Antibody contacts on the strands and loops of a viral junction-cleaving enzyme

A site built largely from strands and loops poses a mixed chemical problem. Exposed backbone groups need well-aligned hydrogen-bond partners, nonpolar side chains need cover, and nearby lysines need water or a countercharge. The crossover junction endodeoxyribonuclease of Sulfolobus islandicus rod-shaped virus 1 presented such a site to an antibody Fv.

Target sequence: MNIRQSGKYYEYKTLEILEKNGFKALRIPVSGTGKQALPDLIATKNNTIYPIEVKSTSKDVVTVRNFQIEKLFKFCEIFNFCECHPLVTVYYKKYKIVIVYELSQDVRTKEKIKFKYGINS

Starting Fv: VH: QVQLVQSGAEVKKPGASVKVSCKGSGYLFISQFIHWVRQAPGQRLEWIGEIDPLEDTTKYNQKFKGRVTLTVDISASTAYMELSSLRSEDTAVYYCARHVMEPNSPGFAIWGQGTLVTVSS VL: DVVMTQSPLSLPVTPGEPASISCRSSQSLLDSDGDNYLNWYLQKPGQSPQLLIYGVSNRASGVPDRFSGSGSGTDFTLKISRVEAEDVGVYYCMQAFQLPFTFGQGTKVEIK

The two are predicted to dock like this:
């Protein structure tokens, strides 16, 4: 399985979990291959749009750079008529769980953002 | 506005149970964990446990081994802490709290207003 | 469990003067990435705790720049460059390095 196919697996896992929890969600194929900065997934619930960047890790931590976050906020700027809140989801392979991180505007000023599973679990 | 709103004060006898609710609003409830912390009169804050609302997974402070149960009702955006076999030493203000939306380091940026539980014979 | 020890436990202050609170942990809070898991909270009279500083030195949203944190490993300091009347309350350090999370005894800051 190549790296693109492996990443697609975790995107579908995340989709499945979101739908189980009452979201309506779509995967955006080839989101990282064009000049347009698109989220990996789009989900909706309760009049809110959630653009989502999906990550997976075999460690307890993943670090993302600002441009990976900023594209989600830029995507939200299209939707000025409803709530739009960027998410990062991380699949922690060691524990086989997904954690959802709802991003605040404050992260937009940071060069790197660290997502960690618990504290020294 | 992100809020955690807790149920009202409780008076209990030794041996009883108490269930405190914590309703979240203004954010995606399945985002990150809900933590429970207590403060007995004149004492320091004490961490009780945490729950991941998405995966329904818990971790507990071993000091409460077998007496505490954390649950969530996602449809009501509400977390619950049940403490059983109450003793006079369990008299405290009980707080729910959550991490900030800035994932670079964990900190409890949002706290409920607290719930006084009084255990007296 | 990681034991957190604060000093002083009581700190009477004069408005306009600096204040400093020490917190020590029984083991290092530094991870392999160079991050320290030490937070500071203020609990004003009759209120829930509020986050002041996370990760040793980062001010939480809305916290005035007169509050600063420093330290690494096992020794940490909260400084208030110029104490104001609204700063009274009990200050707690907390380690978030390992479960269970643990707090210091608290430092009561009051106007003298």
């Amino acid at each position: 399985m190549n790296i693109r196919q492996s990443g697609k697996y975790y995107e579908y896992k995340t989709l499945e979990i979101l739908e189980k929890n009452g979201f309506k969600a779509l995967r955006i194929p080839v989101s990282g291959t064009g000049k347009q900065a698109l989220p990996d997934l789009i989900a909706t619930k309760n009049n809110t749009i959630y653009p989502i960047e999906v990550k997976s890790t075999s460690k307890d931590v993943v670090t993302v750079r600002n441009f990976q976050i900023e594209k989600l906020f830029k995507f939200c700027e299209i939707f000025n008529f409803c709530e739009c809140h960027p998410l990062v989801t991380v699949y922690y392979k060691k524990y086989k769980i997904v954690i959802v991180y709802e991003l605040s505007q404050d992260v937009r000023t940071k060069e790197k953002i660290k997502f960690k599973y618990g504290i020294n679990s | 506005q992100v809020q955690l709103v807790q149920s009202g004060a409780e008076v209990k006898k030794p041996g009883a149970s108490v269930k405190v609710s914590c309703k979240g609003s203004g954010y995606l409830f399945i985002s990150q964990f809900i933590h429970w912390v207590r403060q007995a009169p004149g004492q320091r804050l004490e961490w009780i446990g945490e729950i991941d609302p998405l995966e329904d997974t818990t971790k507990y402070n071993q000091k409460f081994k077998g007496r505490v149960t954390l649950t969530v009702d996602i449809s009501a955006s509400t977390a619950y802490m049940e403490l059983s076999s109450l003793r006079s030493e369990d008299t405290a203000v009980y707080y729910c709290a959550r991490h900030v939306m800035e994932p670079n380091s964990p900190g409890f940026a949002i706290w409920g207003q607290g719930t006084l539980v009084t255990v007296s014979s | 469990d990681v034991v957190m020890t604060q000093s002083p436990l009581s700190l009477p202050v004069t408005p306009g003067e600096p204040a400093s609170i020490s917190c020590r942990s029984s083991q290092s809070l530094l991870d392999s990435d160079g991050d320290n898991y030490l937070n500071w909270y203020l609990q004003k009279p009759g209120q829930s705790p509020q986050l002041l500083i996370y990760g040793v030195s980062n001010r939480a949203s809305g916290v005035p720049d007169r509050f600063s944190g420093s330290g690494s490993g096992t020794d940490f300091t909260l400084k208030i460059s110029r104490v104001e009347a609204e700063d009274v309350g009990v200050y707690y350090c907390m380690q978030a390095f390992q479960l269970p999370f643990t707090f210091g005894q608290g430092t009561k800051v009051e106007i003298k």

All structures and binding outcomes here were computed, and none was measured. Numbering is sequential along each chain, and binder residues are labelled heavy or light.

In the starting model, heavy Leu28 lay against target Phe23, Tyr50 and Leu87, while heavy Ser31, Gln32 and Glu55 hydrogen-bonded to the target backbone between Val98 and Glu102. Light Asp31, Asp33 and Asp35 formed salt bridges with a target patch comprising Lys114 and Lys116.

The first step combined heavy M101K and heavy A109L, and binding was expected to stay about level with the start. Heavy Met101 had touched target Glu102, whereas the lysine met target Tyr101 and Ser121 in a shifted pose. Heavy position 109 made no lasting contact either way. Heavy Ser31 and Gln32 lost their bonds to the target backbone, perhaps offset by a new bond from heavy His99 to target Asn120. Neither edit was kept.

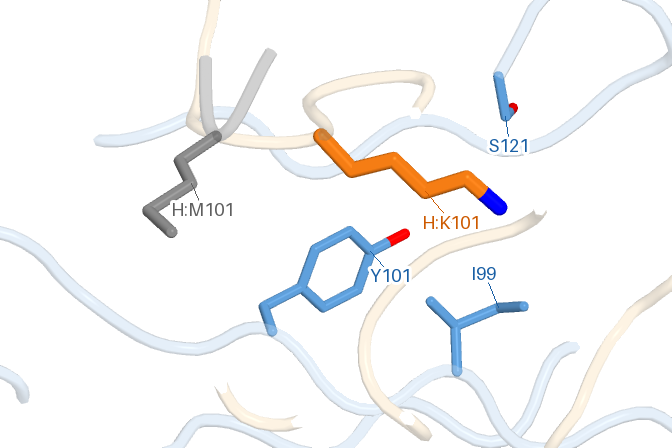
Heavy M101K is shown near target Ile99, Tyr101 and Ser121, with the old binder laid onto the new pose, the old side chain gray, the new one orange and target residues blue. Only one of the repeated predictions is pictured each time, with dashes for its possible hydrogen bonds; the text follows the consensus of the predictions, so the two can differ.

For heavy S31R, the predicted change in binding was a large decrease. The serine had hydrogen-bonded to the backbone of target Val100 and Glu102, and with arginine the antibody could not be placed reliably. A long, charged side chain probably could not fit so close to the strand. Serine was retained.

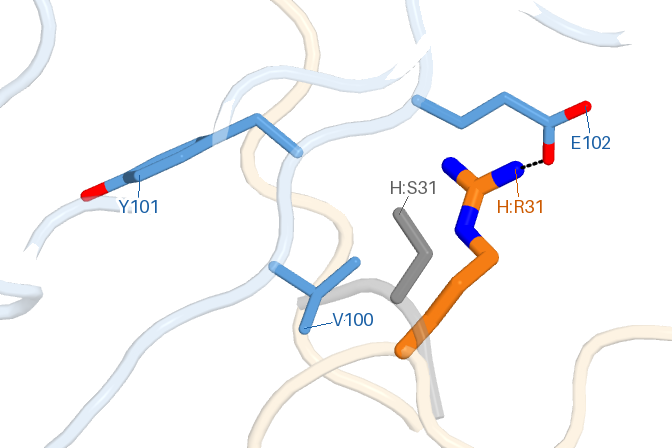
Heavy S31R is shown with target Val100, Tyr101 and Glu102.

With heavy L54A in place, the target was predicted to be engaged better than by the running best. The leucine had rested on target Ile17 and Val98; the alanine instead bonded through its backbone to target Asn21. Heavy Ile30 also reached that asparagine, and heavy Glu55 reached target Ile17. Removing bulk plausibly let the loop settle against the target helix. This variant became the running best.

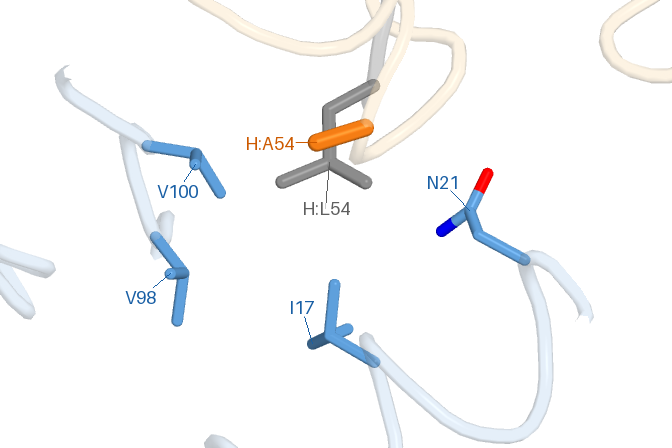
Heavy L54A is shown with target Ile17, Asn21, Val98 and Val100.

The next step paired heavy A109L with light L30V, and predicted affinity rose slightly. Neither position held a steady contact before or after, although light Leu99 replaced light Tyr37 against target Ile119. The contacts offered no clear explanation for the gain. Both edits were carried forward.

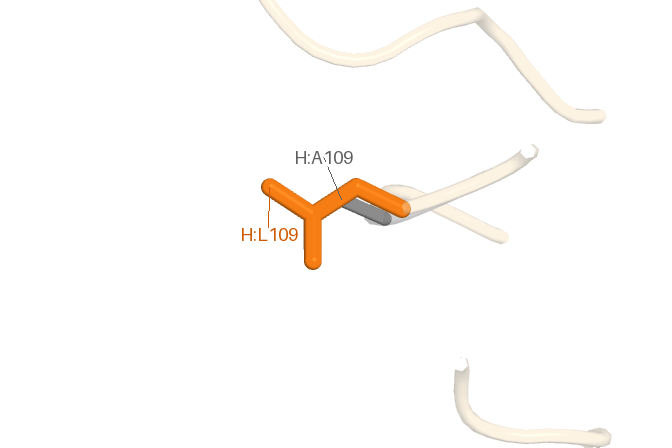
Heavy A109L is shown with no target residue close enough to draw.

The computed effect of heavy E55Q with heavy H99L was detrimental to binding. The glutamine preserved the glutamate's bond to the backbone of target Val98 and its contact with Ile97, but no longer packed against Ile17 or Val98. Heavy position 99 remained without a stable partner, and heavy Ala54 lost its bond to target Asn21. A looser fit around the helix may have been responsible, and the pair was discarded.

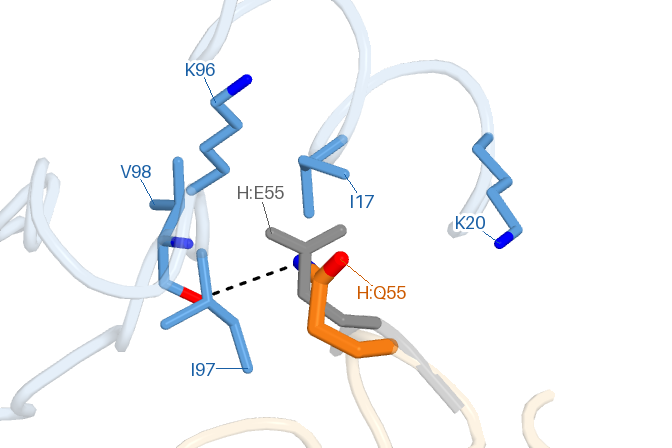
Heavy E55Q is shown with target Ile17, Lys20, Ile97 and Val98.

When heavy E55Q was combined with heavy M101K and heavy P106T, binding was expected to fall far below that of the running best. Here the glutamine kept the glutamate's contacts, the lysine only grazed target Glu102, as methionine had, and the threonine added contact with target Ile119. These local changes did not explain the fall, though elsewhere heavy Ser31 lost its bond to target Val100. The running best stood.

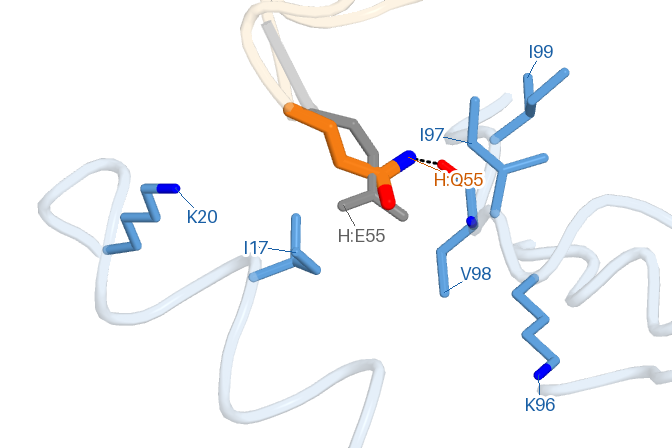
Heavy E55Q is shown with target Ile17, Ile97, Val98 and Ile99.

For heavy E55Q, heavy M101K and light A96S together, the prediction was a large loss of binding. The glutamine gained a backbone bond to target Lys20 but stopped packing against Val98, the new lysine bonded to the backbone of target Glu102, and light position 96 still only brushed target Ile119. Heavy Ser31 and Gln32 lost their bonds to the strand, but the same loss had been tolerated in the first step, so it was an incomplete explanation. None of the edits was kept.

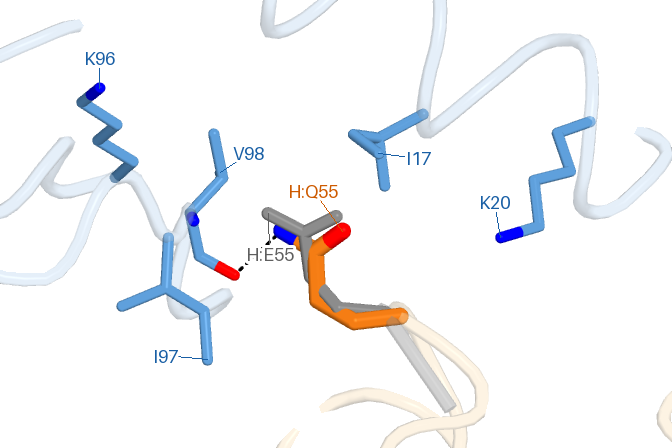
Heavy E55Q is shown with target Ile17, Lys20, Lys96, Ile97 and Val98.

With heavy P103F, light D33W and light F101L in place, modelled engagement was about as good as that of the running best. Heavy Pro103 had lain on target Ile113 and Phe115; in a shifted pose, the phenylalanine met target Lys110, Lys112, Ile113 and Lys114, pairing backbones with the last. The tryptophan covered target Lys59 and Val61, where aspartate had scarcely reached Val61, and the leucine kept contact with target Ile119. Broader contact brought no evident benefit, and the edits were dropped.

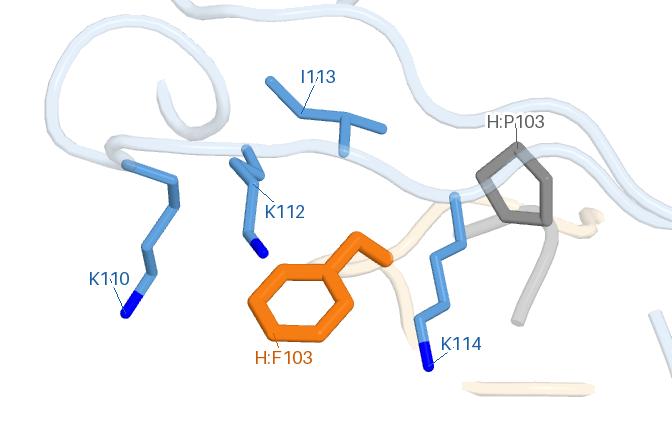
Heavy P103F is shown with target Lys110, Lys112, Ile113 and Lys114, the old binder laid onto the new pose.

For heavy Q32S, heavy E55M and light F97L, predicted affinity stayed about the same. The serine gave up the glutamine's contacts with target Val100 and Tyr101. The methionine still covered target Ile17 and Ile97, as suits a nonpolar side chain, but the bond to Val98 disappeared. The leucine let go of target Asn120, which heavy Glu50 picked up as the pose moved, possibly in compensation. The running best was unchanged.

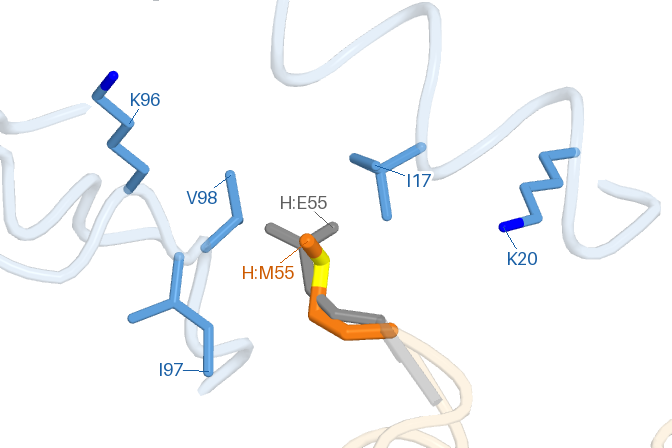
Heavy E55M is shown with target Ile17, Ile97 and Val98.

The joint effect of heavy S31M, heavy Q32W and heavy P103M on predicted binding was strongly detrimental. The original residues had held target Val100 to Glu102, Ile113 and Phe115, and the variant had no trustworthy pose. Crowding at heavy position 31 would agree with the arginine result, although the other edits could have contributed. All were rejected.

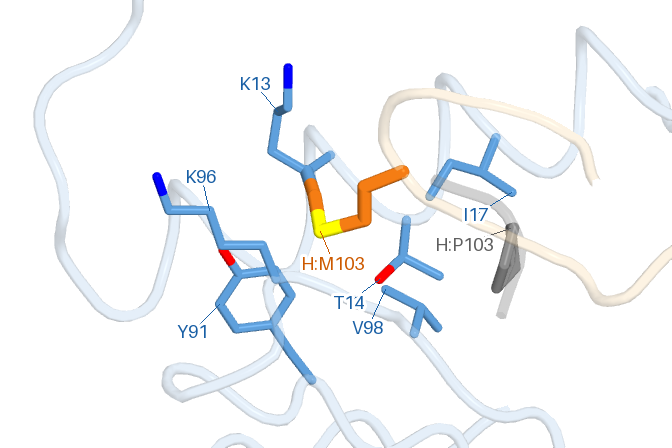
Heavy P103M is shown with target Lys13, Thr14, Ile17 and Tyr91, the old binder laid onto the new pose.

Once heavy I30Y, light F97L and light F101W were introduced, binding was expected to decrease sharply. Heavy Ile30 had fitted against target Asn21, Phe23 and Val100, and the light phenylalanines against target Ile119 and Asn120. No dependable arrangement emerged for the variant. The larger aromatic rings may have overfilled their sites, and the set was abandoned.

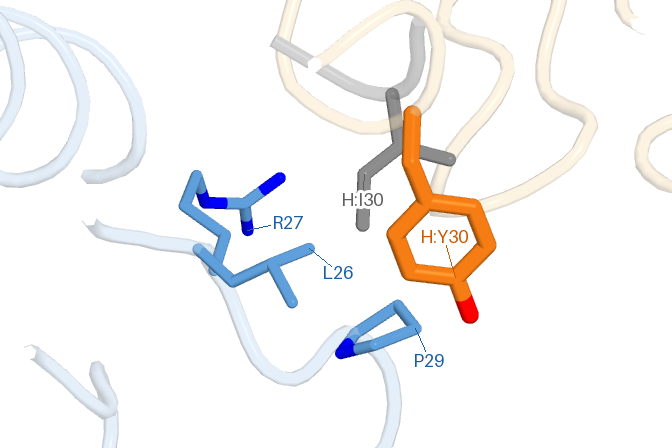
Heavy I30Y is shown with target Leu26, Arg27 and Pro29, the old binder laid onto the new pose.

For heavy L28K with heavy K59W, the computed change in binding was a large decrease. Heavy Leu28 had occupied the patch around target Phe23, Tyr50 and Leu87, and heavy Lys59 had bonded to target Tyr117; the new pose was too uncertain to interpret. Placing a charge on a nonpolar patch was a plausible cost, but could not be separated from the effect of the tryptophan. Neither edit was retained.

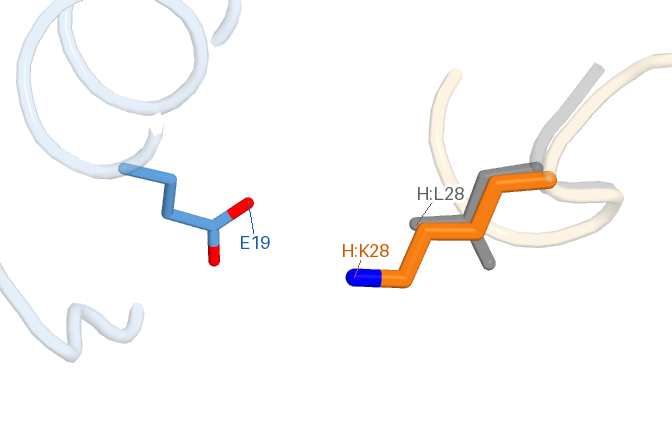
Heavy L28K is shown with target Glu19, the old binder laid onto the new pose.

With heavy D52L, heavy H99L and light A96S in place, the target was predicted to be engaged better than by the running best. Heavy Asp52 had abutted target Ile97, whereas its replacement lay on target Ile99. Heavy Leu99 reached target Ser121, where histidine had held no steady contact, and light Ser96 skimmed target Asn120 as well as Ile119. Exchanging a carboxylate for a hydrocarbon beside isoleucines probably made burial easier, though no variant isolated that edit. The set was carried forward.

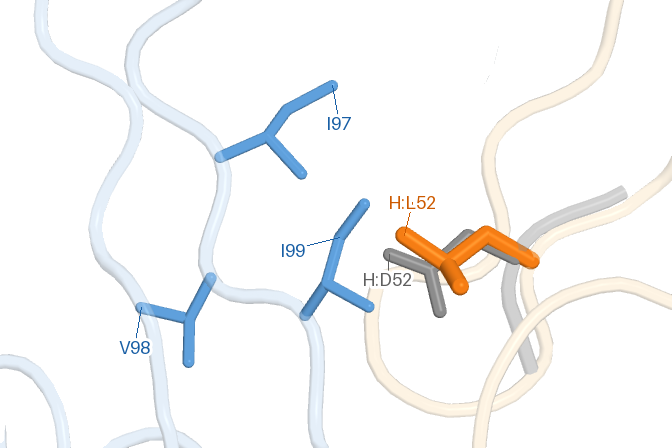
Heavy D52L is shown with target Ile97, Val98 and Ile99.

Predicted affinity for the heavy Y27N variant remained about the same. The tyrosine had made only glancing contact with target Glu102, while the asparagine hydrogen-bonded to target Asn46, Tyr50 and the backbone of Lys45. The pose shifted, and heavy Leu28 and Ser31 lost their bonds to the strand, suggesting an even trade of polar contacts. The edit was not adopted.

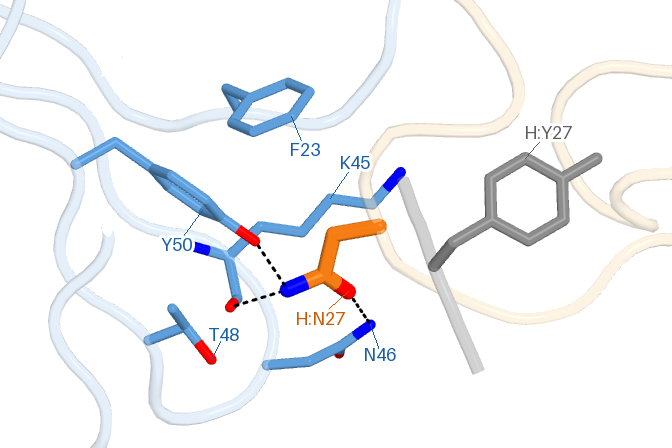
Heavy Y27N is shown with target Lys45, Asn46 and Tyr50, the old binder laid onto the new pose.

The modelled effect of heavy P53Q, heavy P106S and light F97L on binding was probably detrimental. Heavy position 53 stayed at the fringe of target Asn21, the serine lost the proline's contact with target Ser121, and the leucine gained a backbone bond to target Asn120 in an altered pose. Removing prolines may have loosened the heavy loops. The running best was retained.

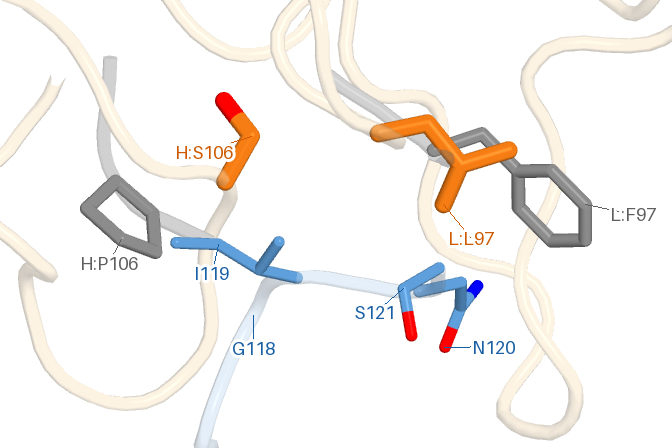
Light F97L and heavy P106S are shown with target Gly118, Ile119, Asn120 and Ser121.

The best design overall carried heavy D52L, L54A, H99L and A109L, together with light L30V and A96S. It was predicted to bind far better than the start, with a confidently modelled interface.

Final Fv: VH: QVQLVQSGAEVKKPGASVKVSCKGSGYLFISQFIHWVRQAPGQRLEWIGEILPAEDTTKYNQKFKGRVTLTVDISASTAYMELSSLRSEDTAVYYCARLVMEPNSPGFLIWGQGTLVTVSS VL: DVVMTQSPLSLPVTPGEPASISCRSSQSLVDSDGDNYLNWYLQKPGQSPQLLIYGVSNRASGVPDRFSGSGSGTDFTLKISRVEAEDVGVYYCMQSFQLPFTFGQGTKVEIK

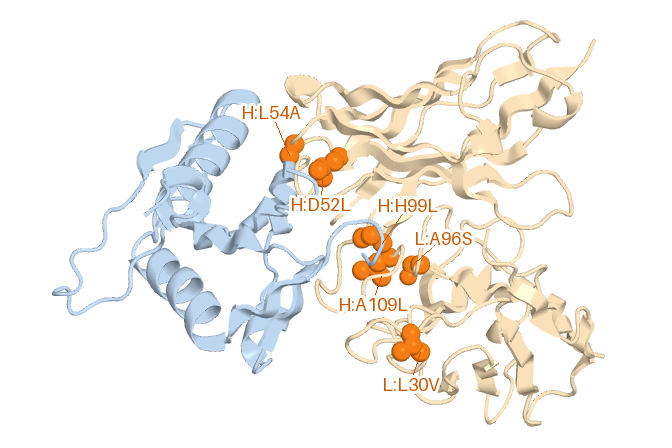
The final complex is shown with the target pale blue, the binder pale orange and the side chains that differ from the start as orange spheres.

Taken together, the predictions favored a binder that followed the target strand from Val98 to Glu102 closely and covered the nonpolar surface beside it. This meant a small serine at heavy 31, backbone pairing from heavy Gln32, and aliphatic side chains at heavy 28 and 30 against target Phe23. Alanine at heavy 54 was the only gain traced to a single edit, while leucines at heavy 52 and 99 were favored as part of a group. The light chain supplied aspartates at 31, 33 and 35 for target Lys114 and Lys116, and a moderately sized nonpolar residue at 101 for target Ile119.

The predictions disfavored long side chains at heavy 31 and every combination containing glutamine at heavy 55, although a combination with methionine there was tolerated. Lysine at heavy 28, tyrosine at heavy 30 and tryptophan at heavy 59 or light 101 were also suspect, on the evidence of combined edits only. Variants that gained contacts while shifting the pose gave up others, and none improved predicted binding.